Engineer: The target is the single-stranded DNA binding protein Ssb-like OB fold domain-containing protein from Nitrososphaerota: MFNRIKLSEAEIPISQVQNQRNKINTRGTLKSKGEVRNVNMRAGGTIDVCDAVLSDDSGEIKLTLWGEDIAKVKEGDTIVIKNGYTNSFKGEVSLTKGKFGEMTVNP

The starting antibody Fv, numbered sequentially along each chain, is: VH: EVQLQQSGPELVKPGASVKMSCKASGYLFGGYSIHWNKQSHGKSLEWIGYIFPALEITGYNHKFKGKATLTVDKSSSTAYMDVRTLTSEDSAVYYCGRSNSYALDYWGQGTTLTVSS VL: DVLMTQTPLSLPVSLGDQASISCRSSQTLVDSKGNNELEWYLQKPGQSPKLLIYKASNRASGVPDRFSGSGSGTDFTLKISRVEAEDLGVYYCFQVLKRPGTFGGGTKLEIK

The predicted pose of the binder on its target:
Amino acid sequence: MFNRIKLSEAEIPISQVQNQRNKINTRGTLKSKGEVRNVNMRAGGTIDVCDAVLSDDSGEIKLTLWGEDIAKVKEGDTIVIKNGYTNSFKGEVSLTKGKFGEMTVNP
Amino acid sequence: EVQLQQSGPELVKPGASVKMSCKASGYLFGGYSIHWNKQSHGKSLEWIGYIFPALEITGYNHKFKGKATLTVDKSSSTAYMDVRTLTSEDSAVYYCGRSNSYALDYWGQGTTLTVSS
Amino acid sequence: DVLMTQTPLSLPVSLGDQASISCRSSQTLVDSKGNNELEWYLQKPGQSPKLLIYKASNRASGVPDRFSGSGSGTDFTLKISRVEAEDLGVYYCFQVLKRPGTFGGGTKLEIK
């Protein structure tokens, strides 16, 4: 029996997230949640940001949480990201939900 | 080193559209807004608008609403500005600039747009 | 829109002179925390603008101490204590505290 998975909805293990830049579907456990920082967008006002660690059996990745999403999660939660994206800087990769992505907590 | 590398000069006819780019490197692209400014030959700068890439939040100078559209491709750390329905009054140098918490601390080299019939 | 008026439009100097450039805004640039949200930029010939001063009086990284900014509310001044050749170009004041962001008309610092 054959299960079809659309490319945009296929989940990948966290170890593979660093190899993909957009349309990232993954899930994991929120292992840690860092300190909240305030970012001044100037003409756009301010917003809070928090770096967290998302993990599964394959590895870990930094998850960057913005605004209202920060309060939606706690350590130990199962987090599902659909249509996320990554950035890298000096070898460190960070996953972000993005404006058009979805985050589901403890589905 | 923070760098903003803008796309090359454009020579276009009236009525057309142009999409210019601003590729960022040397920092976490999503965390800093990108502002766009226009400078007509021999004149001061005009602020067009901004985009905050992590959230794709935009704001526009009312003078440029419907004229300019700001977007980003976060996977390539590139900001874009599309200028539509071009006239000779759109001929200018266009700058992108990164905003930290207090100022535009890095600017691209500018993209020259010439609209000629 | 906040109107930013710079004077003079052209400022001829000899190298080593002091220079003073004025920027006046049509509305106060004091934010809710009491900061004066006024920036100064220098555009050298053939170059993009570069940040000199932020929040009216703070020098950006790498800006020589011969540059100083002052003023509050609606009246702001940029001073250069000893003009050098590398200081020549057009100086712009800028605000984005009150959208849309607006620039002054510029002050061209040039050799007599």
């Amino acid at each position: 029996m054959f299960n079809r998975i659309k490319l945009s909805e296929a989940e990948i293990p966290i170890s593979q997230v660093q190899n993909q830049r957009n349309k990232i579907n993954t899930r994991g456990t929120l292992k840690s949640k860092g300190e909240v920082r305030n970012v001044n967008m100037r003409a756009g006002g301010t917003i809070d940001v928090c770096d967290a660690v998302l993990s599964d059996d394959s590895g870990e990745i930094k998850l960057t949480l913005w605004g209202e999403d920060i309060a939606k999660v706690k350590e130990g939660d199962t987090i599902v990201i659909k249509n996320g994206y990554t950035n890298s800087f000096k070898g460190e990769v960070s996953l972000t939900k993005g404006k058009f992505g979805e985050m589901t907590v403890n589905p | 080193e923070v760098q903003l590398q803008q796309s090359g000069p454009e020579l276009v006819k009236p009525g057309a559209s142009v999409k210019m780019s601003c590729k960022a490197s040397g920092y976490l692209f999503g965390g800093y807004s990108i502002h766009w400014n226009k400078q007509s030959h021999g004149k001061s700068l005009e602020w067009i608008g901004y985009i905050f890439p992590a959230l794709e939040i935009t704001g526009y100078n009312h003078k440029f609403k419907g004229k300019a559209t700001l977007t980003v491709d976060k996977s390539s750390s590139t900001a874009y500005m599309d200028v539509r329905t071009l006239t000779s009054e759109d001929s200018a140098v266009y700058y992108c600039g990164r905003s930290n918490s207090y100022a535009l601390d890095y600017w691209g080299q500018g993209t020259t747009l010439t609209v000629s019939s | 829109d906040v109107l930013m008026t710079q004077t003079p439009l052209s400022l001829p100097v000899s190298l080593g002179d002091q220079a003073s450039i004025s920027c006046r805004s049509s509305q106060t640039l004091v934010d809710s925390k009491g900061n004066n949200e006024l920036e100064w930029y220098l555009q050298k010939p053939g170059q993009s603008p570069k940040l000199l001063i932020y929040k009216a009086s703070n020098r950006a990284s790498g800006v020589p101490d011969r540059f100083s900014g002052s003023g509050s509310g609606t009246d702001f001044t940029l001073k250069i204590s000893r003009v050098e050749a590398e200081d020549l170009g057009v100086y712009y004041c800028f605000q984005v505290l009150k959208r849309p962001g607006t620039f002054g008309g510029g002050t061209k610092l040039e050799i007599k």

Analyst: Every structure and binding outcome here is a computed prediction, and none comes from an assay.

Engineer: What does heavy Y50->F do in CDR-H2?

Analyst: Predicted affinity increases, and this design becomes the incumbent. Both rings rest against target loop residues A43 and G44, so the contacts alone don't explain the gain. Possibly the tyrosine hydroxyl is costly to bury beside these small residues.

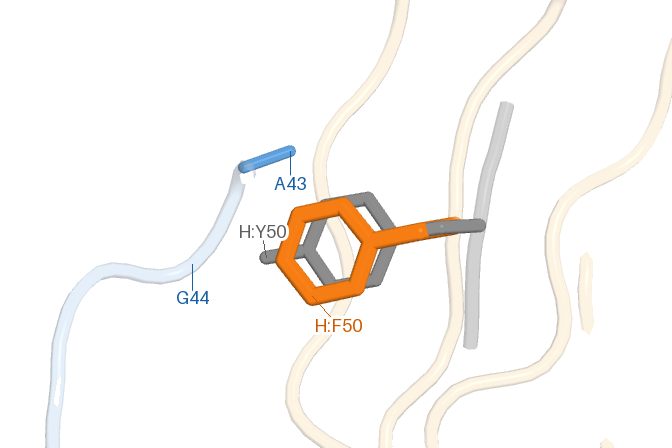
Heavy Y50->F beside target A43 and G44, with the old side chain gray, the new one orange and the target residues blue. These views use one predicted model apiece and draw its polar contacts as dashes; the text goes by what most predictions agree on, which may be fewer bonds.

Engineer: And heavy G31->F, in CDR-H1?

Analyst: It raises predicted affinity and is kept. The glycine only grazes target V39 and W66, whereas phenylalanine lies against V49 and W66. The likely benefit is that a ring covers a hydrophobic patch on the target's strands that glycine leaves open.

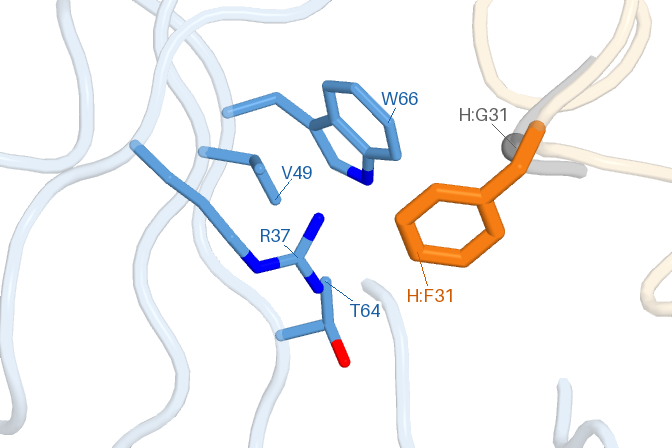
Heavy G31->F with target R37, V49, T64 and W66.

Engineer: How does heavy S33->Q fare in the same loop?

Analyst: Predicted affinity decreases sharply, so serine stays. It makes only faint contact with target M41, and the glutamine design has no reliable modelled pose. There may be too little room for a longer side chain, but that is conjecture.

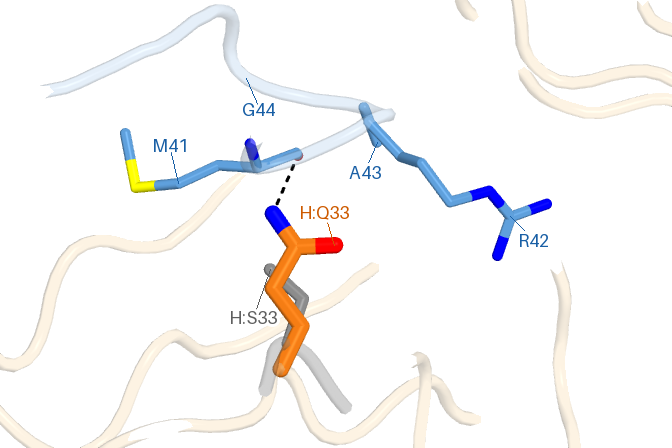
Heavy S33->Q with target M41, R42, A43 and G44.

Engineer: What about heavy L28->F in CDR-H1 together with heavy F50->I?

Analyst: The pair lowers predicted affinity and is dropped. Heavy F28 reaches target N87 and S88 as well as F89, which leucine already meets. Heavy I50 keeps target A43 but loses G44, and among other shifts heavy F31 leaves target V49. A branched side chain may cover the target loop less well than a flat ring, though either substitution could be responsible.

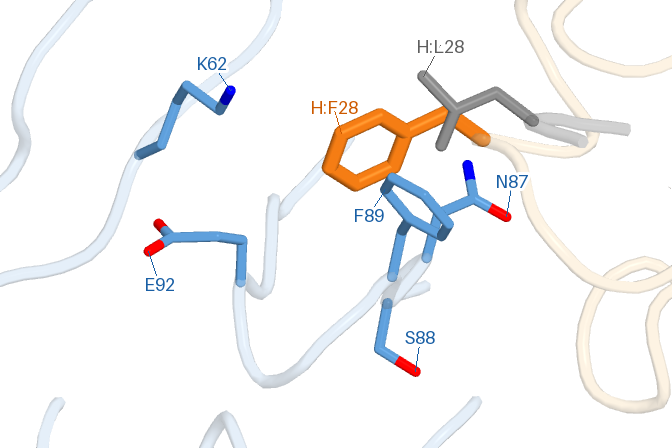
Heavy L28->F near target N87, S88 and F89.

Engineer: What happens with light R99->A, in CDR-L3?

Analyst: Predicted affinity is about the same, and the incumbent stands. Arginine leans on target A43 and hydrogen-bonds to its backbone, while alanine makes no lasting contact. Light V96 settles against target R42 and A43, which may compensate.

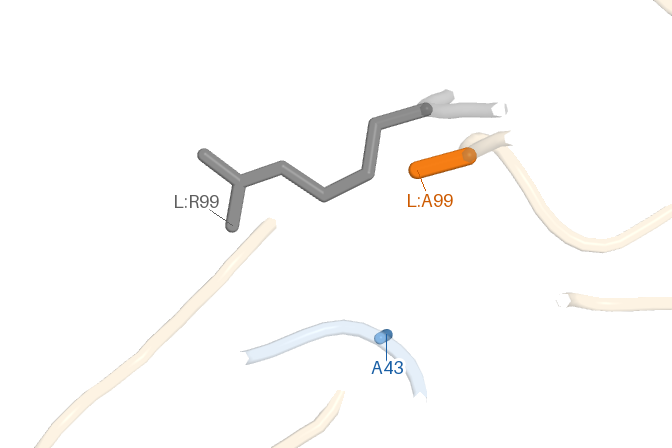
Light R99->A beside target A43.

Engineer: Suppose heavy Y27->D, in CDR-H1, comes with heavy F50->L.

Analyst: Predicted affinity decreases, and neither is kept. Heavy D27 meets target F89 more fully than tyrosine does, and heavy L50 retains target A43 and G44. Some contacts form elsewhere, but heavy F31, heavy E56 and light R99 lose their packing with target V49, K99 and A43, respectively. Both designs with an aliphatic heavy residue 50 fare worse, suggesting a preference for the ring without isolating it.

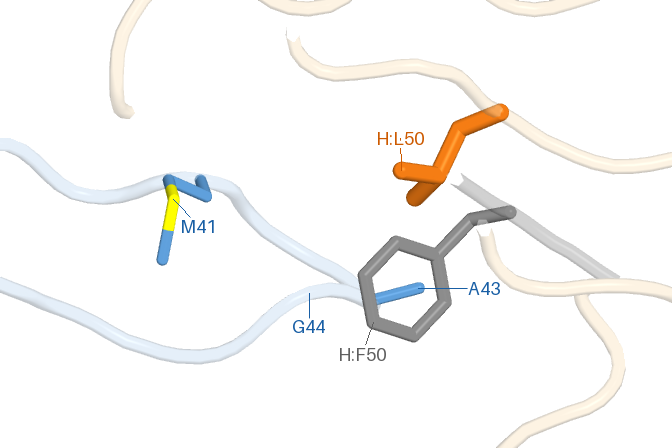
Heavy F50->L with target M41, A43 and G44.

Engineer: What comes of heavy S99->L, in CDR-H3?

Analyst: A large decrease in predicted affinity, so the incumbent is unchanged. Serine hydrogen-bonds to target R42. Leucine trades that bond for packing against M41 and R42, and the backbone hydrogen bond from heavy S101 to target N40 also disappears. This spot seems to need a small polar partner for the arginine more than extra hydrophobic surface.

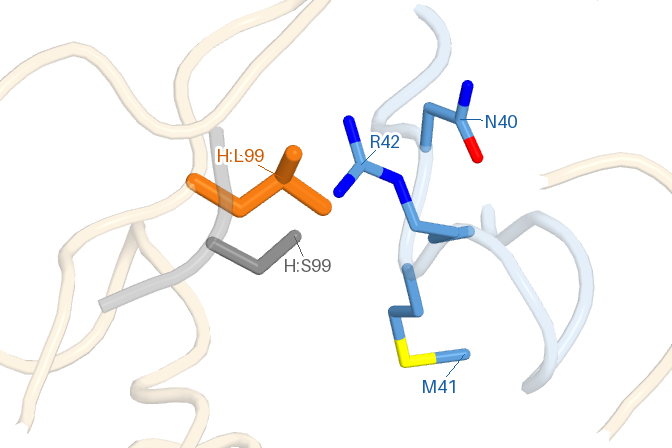
Heavy S99->L with target N40, M41 and R42.

Engineer: How about light E39->L in CDR-L1 with light V96->W in CDR-L3?

Analyst: Predicted affinity falls steeply, and both are discarded. Leucine removes the salt bridge from light E39 to target R42. The tryptophan presses against R42, which valine only brushes, and light E37 forms a replacement bridge, but heavy S99 loses its hydrogen bond to R42 and heavy S101 its bond to target N40. The arginine's original polar surroundings appear hard to replace, though lost charge and added bulk can't be separated here.

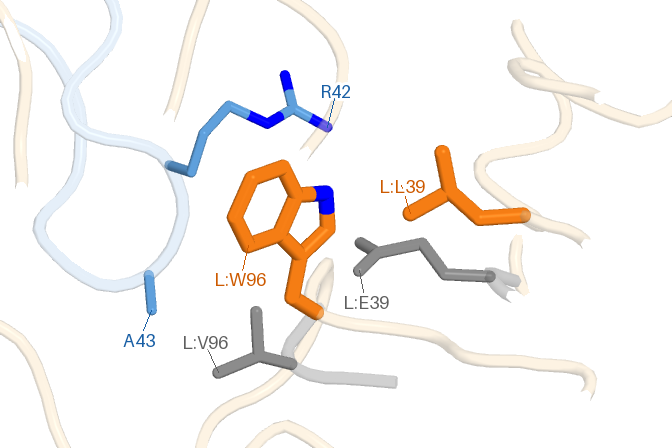
Light V96->W and light E39->L with target R42 and A43.

Engineer: And heavy Y102->W plus heavy A103->L, both in CDR-H3?

Analyst: This design has far lower predicted affinity and is set aside. In the incumbent, both residues lie at the fringe of target R42. The new design can't be placed on the target with confidence, so crowding by the larger side chains is only a guess.

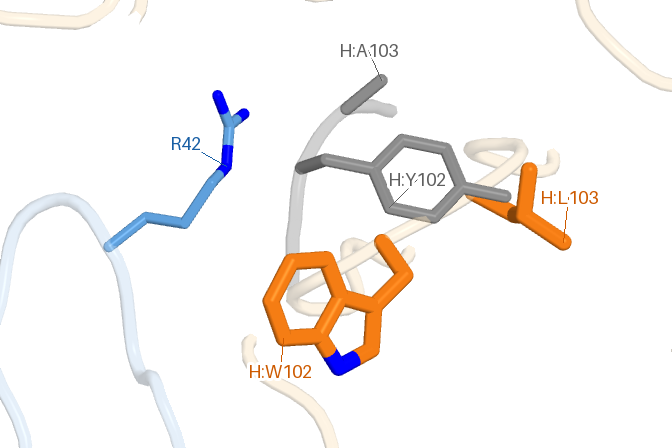
Heavy Y102->W and heavy A103->L laid onto the earlier design's pose, with target R42.

Engineer: In that same loop, what do heavy N100->E and heavy Y102->D do?

Analyst: They decrease predicted affinity and are not carried forward. Like the residues they replace, both merely skim target R42, and neither forms a salt bridge. Heavy A54 gains a backbone hydrogen bond to target Y85, while heavy E56 loses target K99. The acids may pay for shedding water without gaining a charged partner.

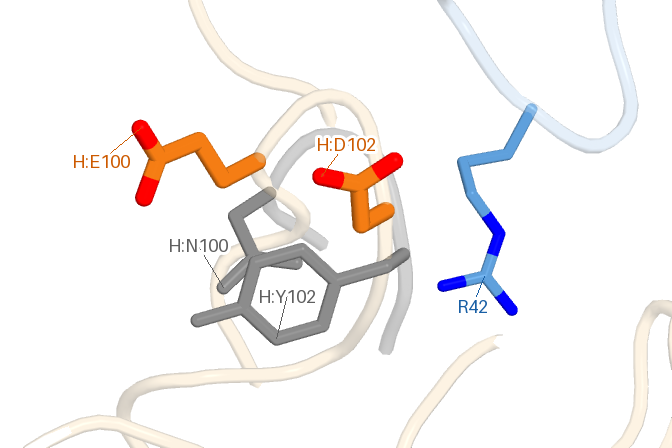
Heavy N100->E and heavy Y102->D with target R42.

Engineer: What does light V96->L do alone?

Analyst: It leaves predicted affinity essentially level, so valine remains. The longer leucine turns a glancing contact with target R42 and A43 into fuller packing, which apparently adds little.

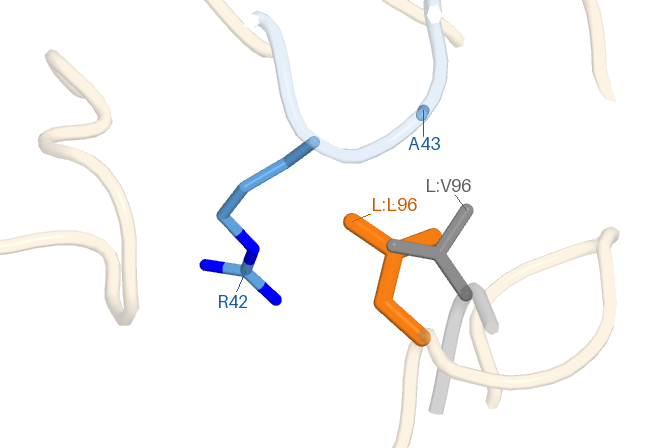
Light V96->L beside target R42 and A43.

Engineer: And heavy S101->D, in CDR-H3?

Analyst: There is no appreciable change in predicted affinity, and the incumbent holds. Aspartate keeps the backbone hydrogen bond to target N40, adds a bond to that residue's backbone and nestles against it. The cost of desolvating a carboxylate may cancel those gains.

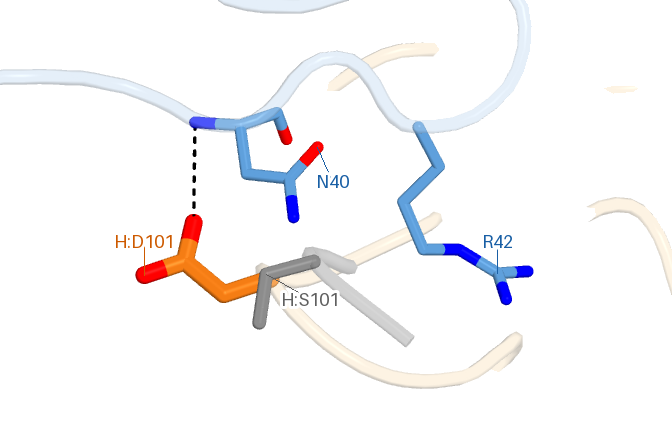
Heavy S101->D with target N40 and R42.

Engineer: How does heavy L28->N fare with heavy E56->D, in CDR-H2?

Analyst: Predicted affinity increases, making this the incumbent. Asparagine keeps leucine's contact with target F89 and adds a hydrogen bond to N87, while the shorter acid still lies against target K99. Heavy A54 gains a backbone hydrogen bond to target Y85, and heavy L55 loses target I47. The new bonds to the strand plausibly help, but neither substitution can take sole credit.

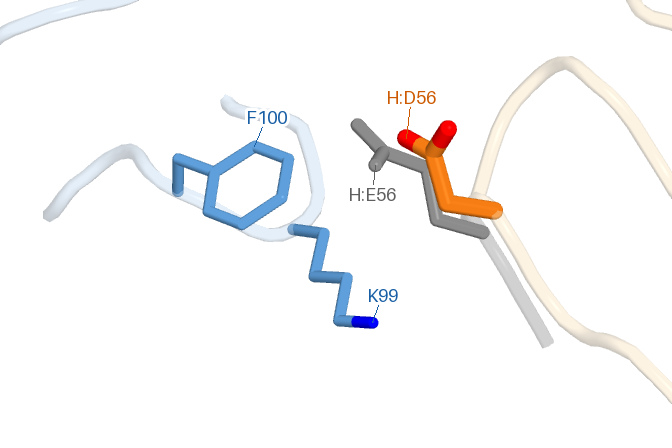
Heavy E56->D with target K99 and F100.

Engineer: What about heavy G30->P and heavy H35->F, both in CDR-H1?

Analyst: Together they bring a large increase in predicted affinity, and both join the incumbent. Proline sits against target N87 and phenylalanine against target R42 and A43, where the old residues make marginal contact at most. Heavy F31 gives up target V49. Proline may also stiffen the loop while phenylalanine fills space, but their shares are unresolved.

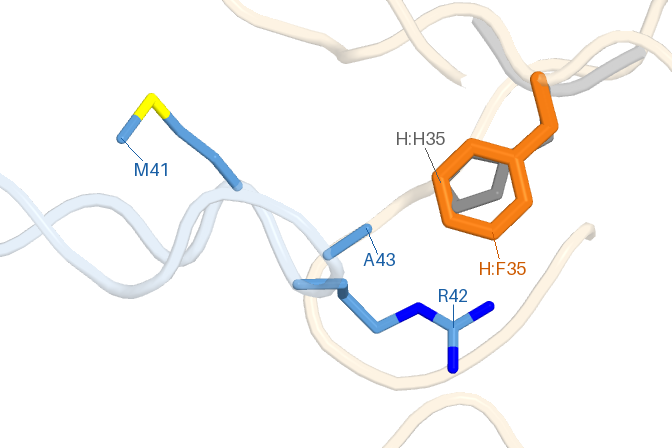
Heavy H35->F with target M41, R42 and A43.

Engineer: What follows from light F94->I with light R99->H, in CDR-L3?

Analyst: Predicted affinity drops substantially, so neither is adopted. Light F94's slight contact with target R42 vanishes, histidine loses arginine's hold on target A43, and light V96 also leaves A43. Since alanine is tolerated at light 99 in an earlier design, suspicion falls on losing the light F94 ring, which might support the site around R42. Histidine could still do harm of its own.

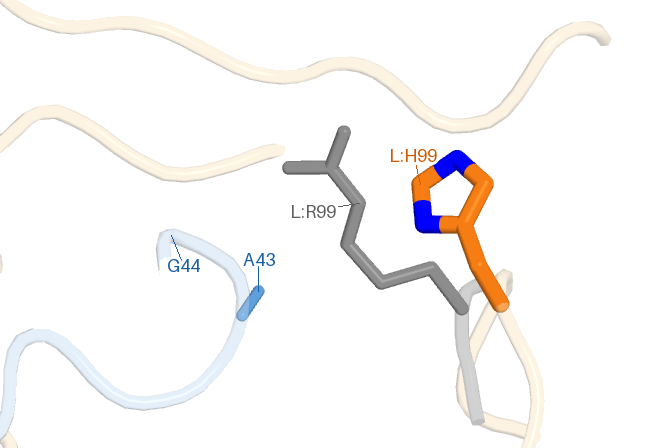
Light R99->H with target A43 and G44.

Engineer: And heavy F35->I with heavy L104->N, in CDR-H3?

Analyst: Predicted affinity hardly moves, and the incumbent stays. Isoleucine loses the ring's contacts with target R42 and A43, while heavy residue 104 remains at the edge of R42. This hints that heavy P30 matters more than heavy F35 in their joint gain, unless the asparagine offsets a loss.

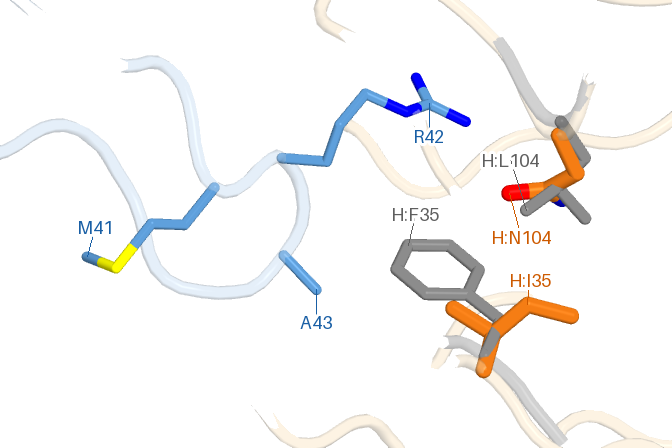
Heavy F35->I and heavy L104->N with target M41, R42 and A43.

Engineer: Which design is best overall?

Analyst: The one carrying heavy L28->N, G30->P, G31->F, H35->F, Y50->F and E56->D, with the light chain unchanged. Its predicted affinity is far above the starting design's, and its interface is modelled with confidence. Its sequence is: VH: EVQLQQSGPELVKPGASVKMSCKASGYNFPFYSIFWNKQSHGKSLEWIGFIFPALDITGYNHKFKGKATLTVDKSSSTAYMDVRTLTSEDSAVYYCGRSNSYALDYWGQGTTLTVSS VL: DVLMTQTPLSLPVSLGDQASISCRSSQTLVDSKGNNELEWYLQKPGQSPKLLIYKASNRASGVPDRFSGSGSGTDFTLKISRVEAEDLGVYYCFQVLKRPGTFGGGTKLEIK

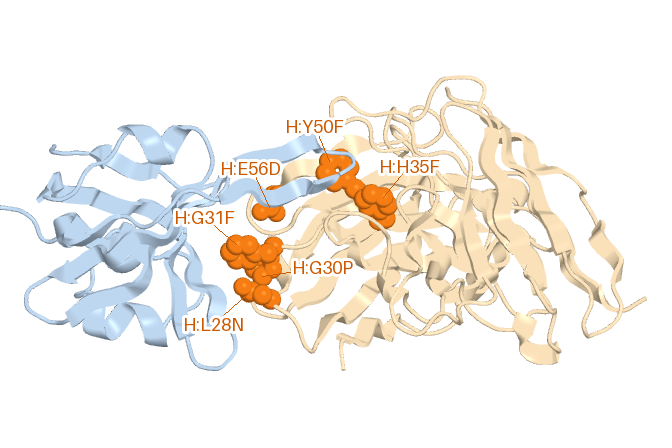
The whole final complex, with the target pale blue, the binder pale orange and the side chains that differ from the start as orange spheres.

Engineer: So what does this target want from a binder?

Analyst: The predictions favor a close fit around the target loop from N40 to G44. Target R42 takes a salt bridge from light E39 and a hydrogen bond from small, polar heavy S99. Heavy S33 bonds to the backbone of target M41, and the backbone of heavy S101 to target N40. Against target A43 and G44, phenylalanine is favored at heavy 50.

On the strands, they favor aromatic cover for target W66 from heavy F31, alongside the unvaried heavy F52. Near target N87 and F89, the best design has a hydrogen-bonding amide at heavy 28 and proline at heavy 30, and beside target K99 and F100 a short acid at heavy 56. Each of those three is supported only as part of a pair.

The predictions argue against enlarging heavy S33 or S99. On the evidence of paired substitutions, they also discourage more bulk at heavy 102 and 103, acids at heavy 100 and 102, and replacing light E39 or F94. Light 96, light 99 and heavy 101 each tolerate a substitution, but extra contacts alone do not ensure higher predicted affinity.